# Changing an antibody Fv against a Bacillota Se/S carrier-like protein

The target was the putative Se/S carrier protein-like domain-containing protein from Bacillota.

Target sequence: MNLDSYYVATFYSTNYALKCEKILKTKNLNIKLIPVPRQVSSNCGLAARFSPECLSIFLDLCKEGTIEVEGVYSVEKDGKSLTFTELDLT

Starting Fv, numbered sequentially along each chain: VH: EVQLVESGGGLVQPGGSLRLSCAASGFPLSYKYIHWVRQAPGKGLEWVAEFLPKDGSIYYADSVKGRFTISADTSKNTAYLQMNSLRAEDTAVYYCARANLVITETQIRKRLAYWGQGTLVTVSS VL: DIQMTQSPSSLSASVGDRVTITCRASQSIDDALAWYQQKPGKAPKLLIYSADKLQSGVPSRFSGSRSGTDFTLTISSLQPEDFATYYCQQLFSLPSTFGQGTKVEIK

Structure prediction before any mutation:
Amino acid sequence: MNLDSYYVATFYSTNYALKCEKILKTKNLNIKLIPVPRQVSSNCGLAARFSPECLSIFLDLCKEGTIEVEGVYSVEKDGKSLTFTELDLT
Amino acid sequence: EVQLVESGGGLVQPGGSLRLSCAASGFPLSYKYIHWVRQAPGKGLEWVAEFLPKDGSIYYADSVKGRFTISADTSKNTAYLQMNSLRAEDTAVYYCARANLVITETQIRKRLAYWGQGTLVTVSS
Amino acid sequence: DIQMTQSPSSLSASVGDRVTITCRASQSIDDALAWYQQKPGKAPKLLIYSADKLQSGVPSRFSGSRSGTDFTLTISSLQPEDFATYYCQQLFSLPSTFGQGTKVEIK
């Protein structure tokens, strides 16, 4: 697994984050709730972190309305620096 | 679905006032950078203002500073551009746009990923 | 303020041509440059961000590059739907500024 890149999803509220976690447990996906990264402004303090292999499934769930997110960021690490790039959710 | 819809354009005399609306749907307005960009007929794009409703940070272009003010009503998920002391050179299609972010250790960089359809403001005698 | 000088102001081209449009920043803006396409009566559409990153849903014939303060948008093989006006925008510092635009017309 490439430890230098991953994805972070943010939520409108804690209830959305907890609902997402519940649904994702049934999908056996490697996705974990974390405190929202300090660099990212969000309406709630919880975010979901997941690896690149989960991205397409995660986005499909968003597109079909199964989970609702405030935003999704790709995270790249270069040395000690992190870059968060907001994905377009269309 | 993310959408932005501008409204409130029309014909106004020089020195008059007009308020534009930017109604957002598919996302909470308060957490996203909203930009106003205008385009005079047959001319290029001109950046007008940036607004983050969450913390109230606003930056205006010099051409409109002191005459235009931005506000939001979060209960209506709508941003407003109040335009006062209008001049002929303010004649343009006004767009609102939402930025998506690139966040580095030292900066928040933006790209205008979503645009409304625009609303026409004509300032003429 | 940072000035964006875009060239050419207009060009005529045929379907299948390789088209190159340039923007020069008056000072360093790192890679904080975006390219937009605009068709008559429509809102601008984002094509390229961070100088060379392709926006989701944009055809791969569009590409961007940077050399110092010089930025280039390239269309590798012009299509009929690519006849439009193109703008660069610096998003490095406020106030944000656009280039004056490049109109790409049918030859």

Every structure, gain, loss and neutral result here was computed rather than measured.

## Design 1: heavy-chain Ile103Val

Ile103, in CDR-H3, lay against target Gln39, Val40 and Phe84 and paired its backbone with that of Phe84. Shortening it to valine was predicted to diminish binding. The backbone hydrogen bond survived, but the side chain reached only Gln39, suggesting that the extra carbon supplied useful hydrophobic contact.

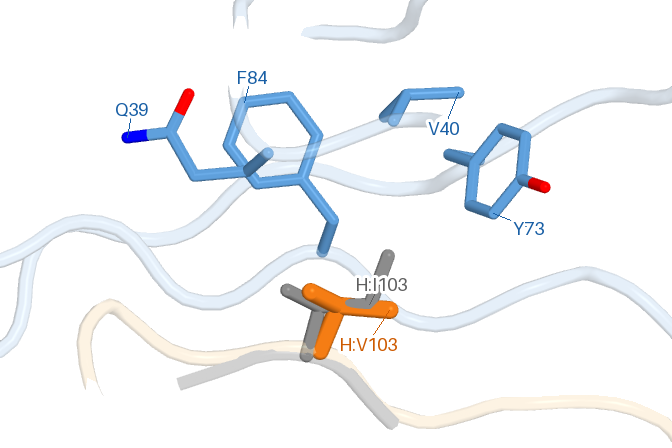
Heavy-chain Ile103Val, with the old side chain gray, the new one orange, and target Gln39, Val40, Tyr73 and Phe84 blue. In every panel, a dashed line is a polar contact in that particular model; the text follows the consensus of the predictions, so the two can differ.

## Design 2: heavy-chain Leu101Met + Ile103Val

The same valine was combined with methionine in place of Leu101, whose backbone hydrogen-bonded to target Glu86. Predicted affinity was far lower than for the starting Fv. The complex could not be modelled reliably, leaving the cause uncertain.

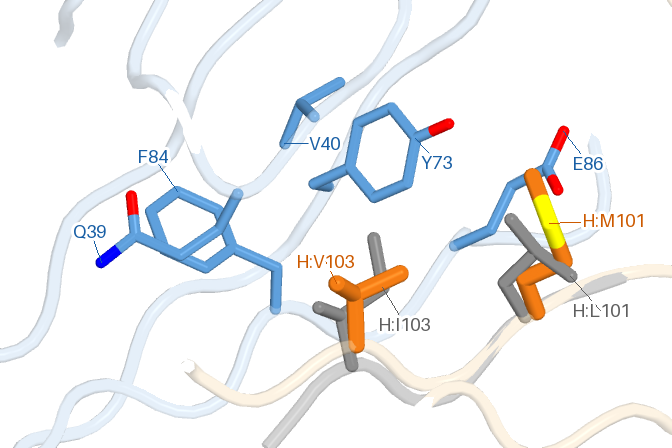
Heavy-chain Leu101Met + Ile103Val with target Gln39, Val40, Tyr73, Phe84 and Glu86.

## Design 3: heavy-chain Leu101Tyr + Tyr114Ile

Both original CDR-H3 residues made hydrogen bonds, Leu101 to target Glu86 and Tyr114 to the backbone of target Leu89. Replacing them brought a large predicted loss against the start. No trustworthy binding arrangement emerged, and neither change could be blamed alone.

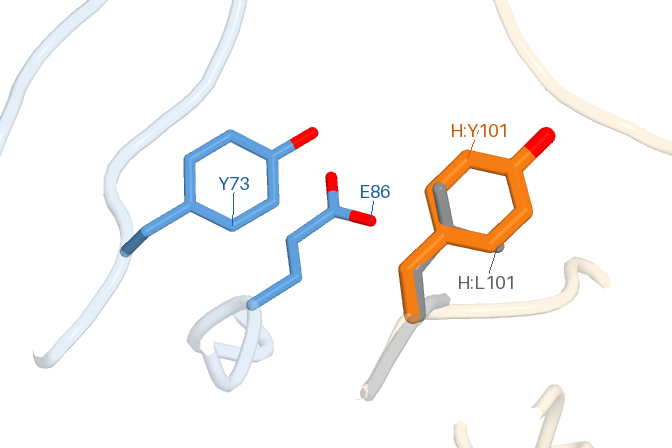
Heavy-chain Leu101Tyr with target Tyr73 and Glu86.

## Design 4: heavy-chain Pro28Arg

Pro28, in CDR-H1, rested on target Tyr12. With arginine there, predicted affinity increased, and this design became the baseline. Arg28 kept the Tyr12 contact and added hydrogen bonds to target Tyr12 and Tyr16, plus a salt bridge with target Glu68. Its length and positive charge probably let it use polar partners unavailable to proline.

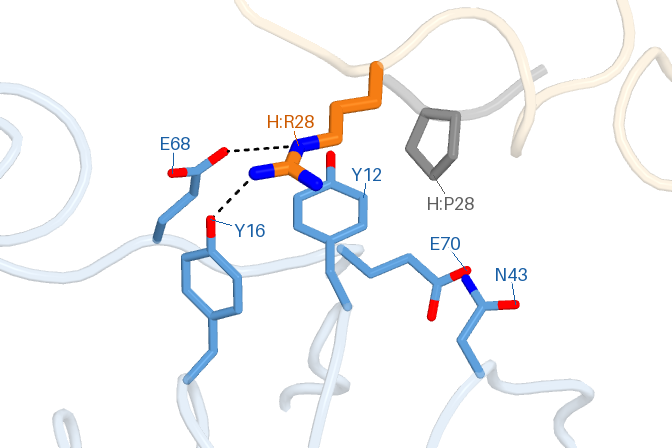
Heavy-chain Pro28Arg with target Tyr12, Tyr16, Asn43, Glu68 and Glu70.

## Design 5: heavy-chain Asn100Lys + Val102Ile

In CDR-H3, Asn100 touched target Glu86 and hydrogen-bonded to Asp88 and the Leu87 backbone, while Val102 grazed target Thr83 through Thr85. The pair of changes was predicted to be very harmful. Ile102 remained peripheral, and Lys100 formed a salt bridge with Asp88 as heavy-chain Arg111 lost its own. The lysine may have displaced an existing partner, although its effect was not isolated.

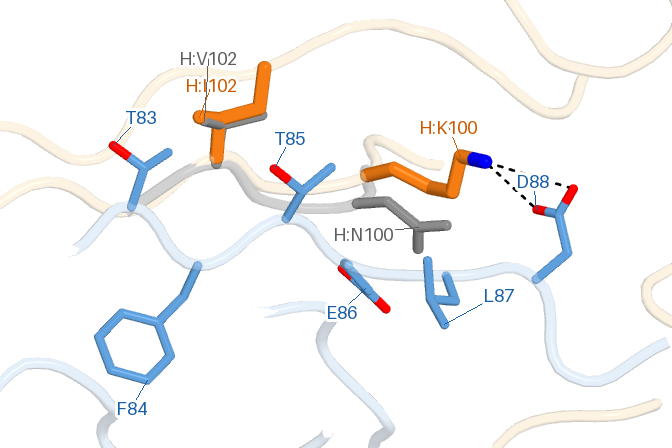
Heavy-chain Asn100Lys + Val102Ile along target Thr83 through Asp88.

## Design 6: heavy-chain Tyr114Arg + light-chain Tyr49Phe

Heavy-chain Tyr114 lay against target Asp88 and bonded to the Leu89 backbone, and light-chain Tyr49, in the framework, touched target Thr85. Together the changes were predicted to boost binding, and both joined the baseline.

Both new residues preserved those contacts, and Arg114 added a salt bridge with Asp88. Heavy-chain Arg98 also switched from target Glu86 to Asp88, while heavy-chain Arg111 gave up its bridge there. Better charge pairing was a plausible cause, but the light-chain change may have contributed too.

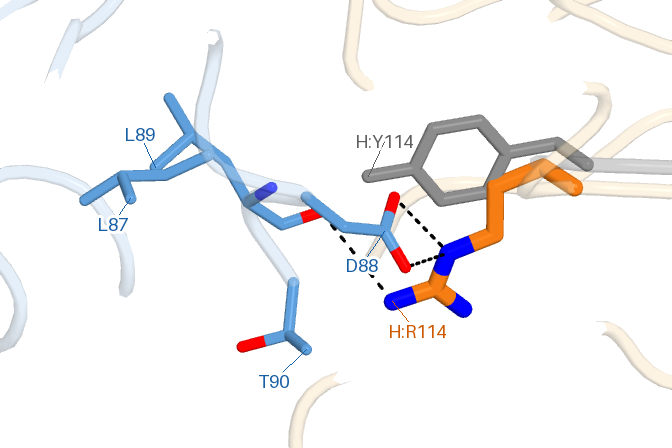
Heavy-chain Tyr114Arg with target Leu87, Asp88, Leu89 and Thr90.

## Design 7: heavy-chain Asn100Gly

Asn100 now sat against target Glu86 and Asp88. Removing its side chain was predicted to be harmless but no help, so the baseline stood. Glycine only brushed Glu86, and heavy-chain Arg98 and Arg114 lost their salt bridges with Asp88. The contacts did not explain why this cost so little.

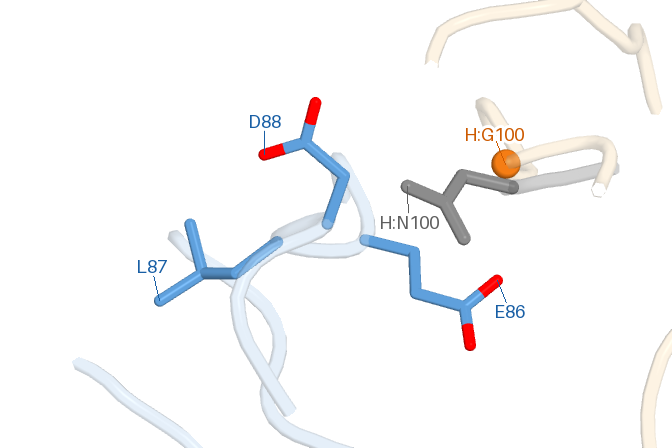
Heavy-chain Asn100Gly with target Glu86, Leu87 and Asp88.

## Design 8: heavy-chain Arg109Gln

Arg109, in CDR-H3, had no lasting contact with the target. Predicted affinity was higher with glutamine, which was carried into the baseline. Gln109 did not engage the target either, so any benefit was presumably indirect. Elsewhere, heavy-chain Tyr31 and Lys54 picked up target Glu70, the lysine through a salt bridge, while some other contacts disappeared.

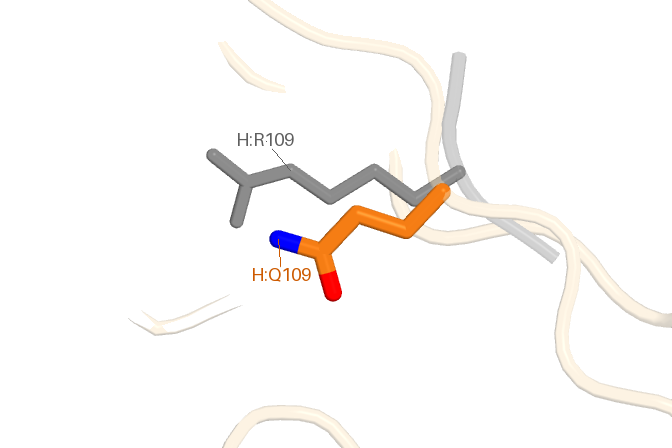
Heavy-chain Arg109Gln, with no target residue near enough to draw.

## Design 9: heavy-chain Leu101Phe

Leu101 held target Glu86 through its backbone. Phenylalanine in its place was predicted to diminish binding sharply. The hydrogen bonds persisted and the new residue pressed against Glu86, but salt bridges from heavy-chain Lys54 to target Glu70 and from heavy-chain Arg98 to target Asp88 vanished. Accommodating the ring may have shifted the wider interface.

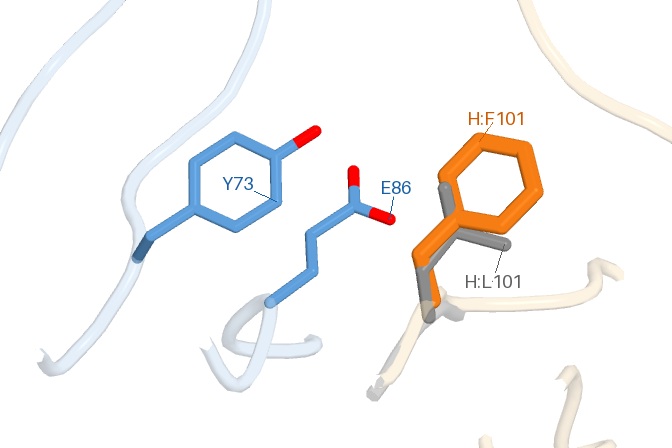
Heavy-chain Leu101Phe with target Tyr73 and Glu86.

## Design 10: heavy-chain Tyr31Asn

Tyr31, in CDR-H1, leaned on target Tyr12 and Glu70. Asparagine left predicted affinity about the same and was not adopted. It kept the Glu70 contact and traded Tyr12 for hydrogen bonds to target Ser41, while heavy-chain Lys54 lost its salt bridge but bonded to the backbone of target Ser42. These exchanges apparently balanced out.

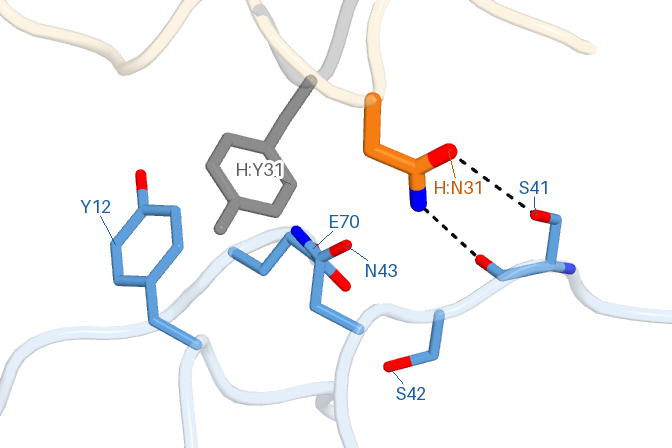
Heavy-chain Tyr31Asn with target Tyr12, Ser41, Ser42, Asn43 and Glu70.

## Design 11: heavy-chain Arg111Gly

Arg111, in CDR-H3, hydrogen-bonded to the backbone of target Glu86. With glycine, predicted affinity decreased steeply. That bond was gone, and heavy-chain Asn100 and Arg114 no longer nestled against target Asp88. Losing the long side chain while gaining flexibility probably loosened the loop.

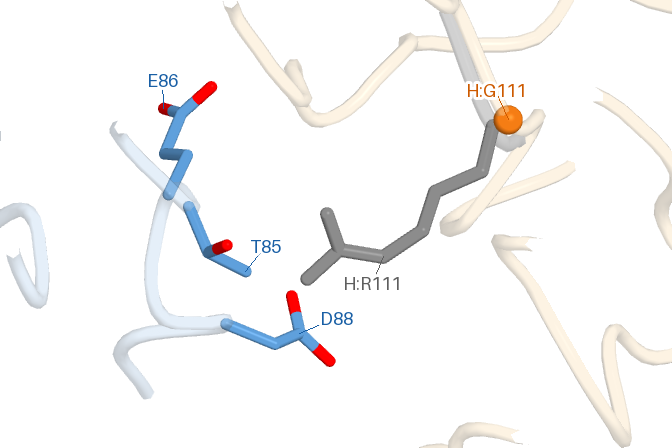
Heavy-chain Arg111Gly with target Thr85, Glu86 and Asp88.

## Design 12: heavy-chain Arg98Lys

Arg98, at the base of CDR-H3, formed a salt bridge with target Asp88 and a hydrogen bond to the Leu89 backbone. Lysine was predicted to be roughly neutral, and the baseline kept arginine. Lys98 made only glancing contact with Asp88, suggesting that a nearby positive charge could suffice.

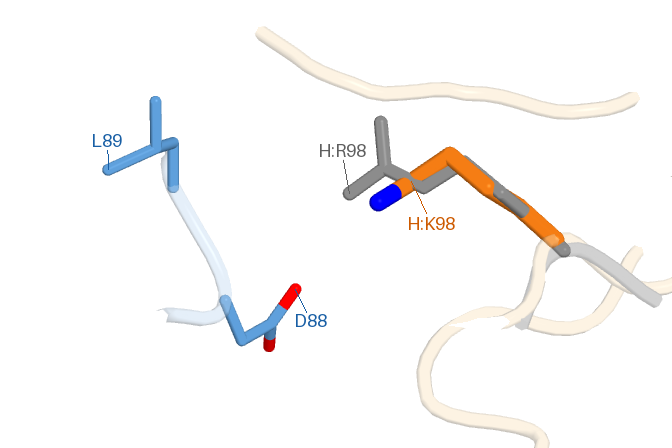
Heavy-chain Arg98Lys with target Asp88 and Leu89.

## Design 13: heavy-chain Lys54Val

Lys54, in CDR-H2, paired with target Glu70 and bonded to the backbone of target Ser41. The change to valine gave a predicted loss. Both interactions disappeared, most likely because a short, nonpolar side chain offered neither the reach nor the charge.

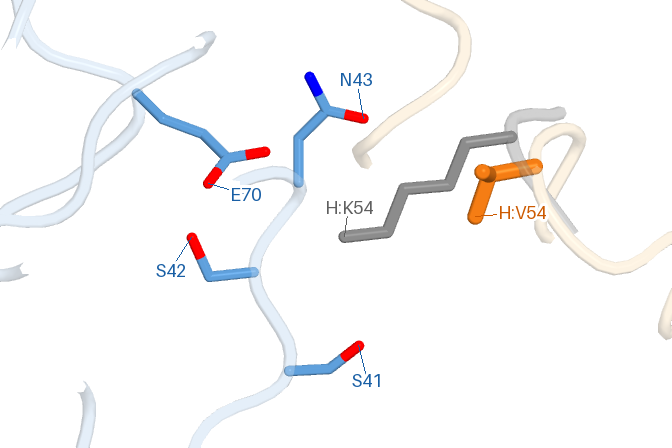
Heavy-chain Lys54Val with target Ser41, Ser42, Asn43 and Glu70.

## Design 14: heavy-chain Arg98Met

Arg98, the partner of target Asp88 and Leu89, was next replaced by methionine. Predicted affinity fell far below the baseline. Met98 found no stable partner, and heavy-chain Lys32 and Lys54 lost their links to target Glu70. Since lysine had been tolerated, charge seemed to matter more here than length.

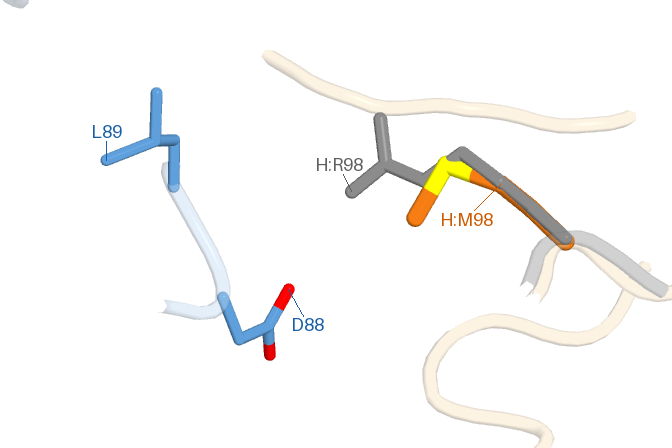
Heavy-chain Arg98Met with target Asp88 and Leu89.

## Design 15: heavy-chain Arg98Gly + light-chain Gln55Glu

Both positions faced target Asp88: heavy-chain Arg98 formed its salt bridge, and light-chain Gln55, in CDR-L2, just skimmed it. The combination was predicted to be strongly harmful. Gly98 lost hold of the target, and Glu55 placed a negative charge beside Asp88. Lost attraction and added repulsion could both have contributed, in unknown shares.

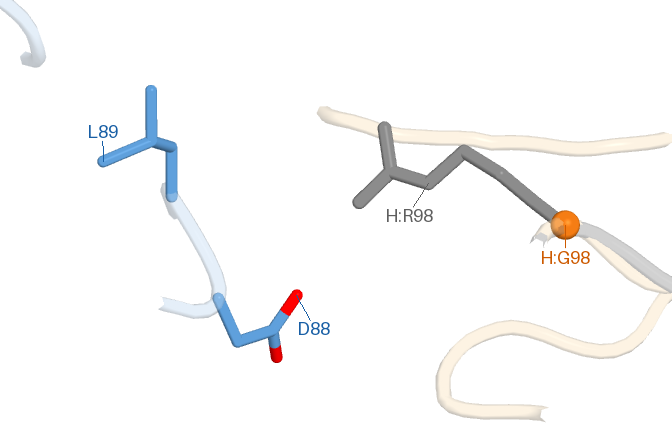
Heavy-chain Arg98Gly with target Asp88 and Leu89.

## Heavy-chain Pro28Arg + Arg109Gln + Tyr114Arg + light-chain Tyr49Phe

Design 8 was the best overall, with a confidently modelled interface and far higher predicted affinity than the start.

Final sequence: VH: EVQLVESGGGLVQPGGSLRLSCAASGFRLSYKYIHWVRQAPGKGLEWVAEFLPKDGSIYYADSVKGRFTISADTSKNTAYLQMNSLRAEDTAVYYCARANLVITETQIQKRLARWGQGTLVTVSS VL: DIQMTQSPSSLSASVGDRVTITCRASQSIDDALAWYQQKPGKAPKLLIFSADKLQSGVPSRFSGSRSGTDFTLTISSLQPEDFATYYCQQLFSLPSTFGQGTKVEIK

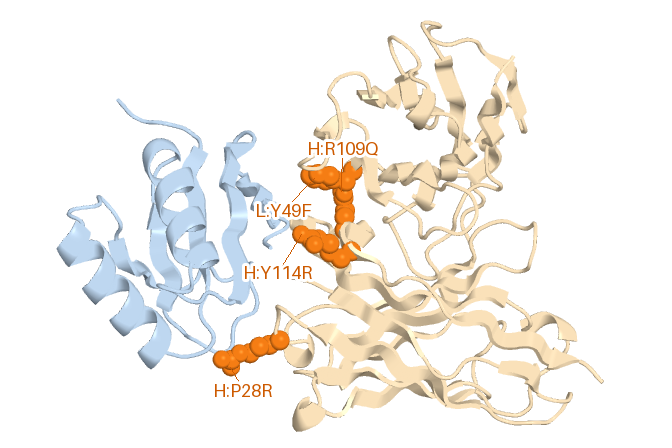
The final complex, with the target pale blue, the binder pale orange and the changed side chains as orange spheres.

## What the predictions favored

Heavy-chain CDR-H3 carried the core of the interface, pairing its backbone with target Phe84 and Glu86. The predictions favored keeping heavy-chain Leu101, the full hydrophobic reach of Ile103, and Arg111 for its bond to the target backbone.

Around that core, they favored positive side chains facing the target's acids: heavy-chain Arg28 at Glu68, Lys54 at Glu70, and arginine or lysine at position 98 near Asp88. Heavy-chain Arg114 fit this pattern, though it was tested only alongside light-chain Phe49. Heavy-chain positions 31 and 100 tolerated asparagine and glycine, respectively.

The changes to avoid were an aromatic ring at heavy-chain 101, valine at 54 or 103, glycine at 111, an uncharged residue at 98, and possibly an acid near target Asp88. Positive charge also appeared to need the right place: the design containing heavy-chain Lys100 fared poorly, and at heavy-chain 109, away from the target, the predictions preferred neutral glutamine.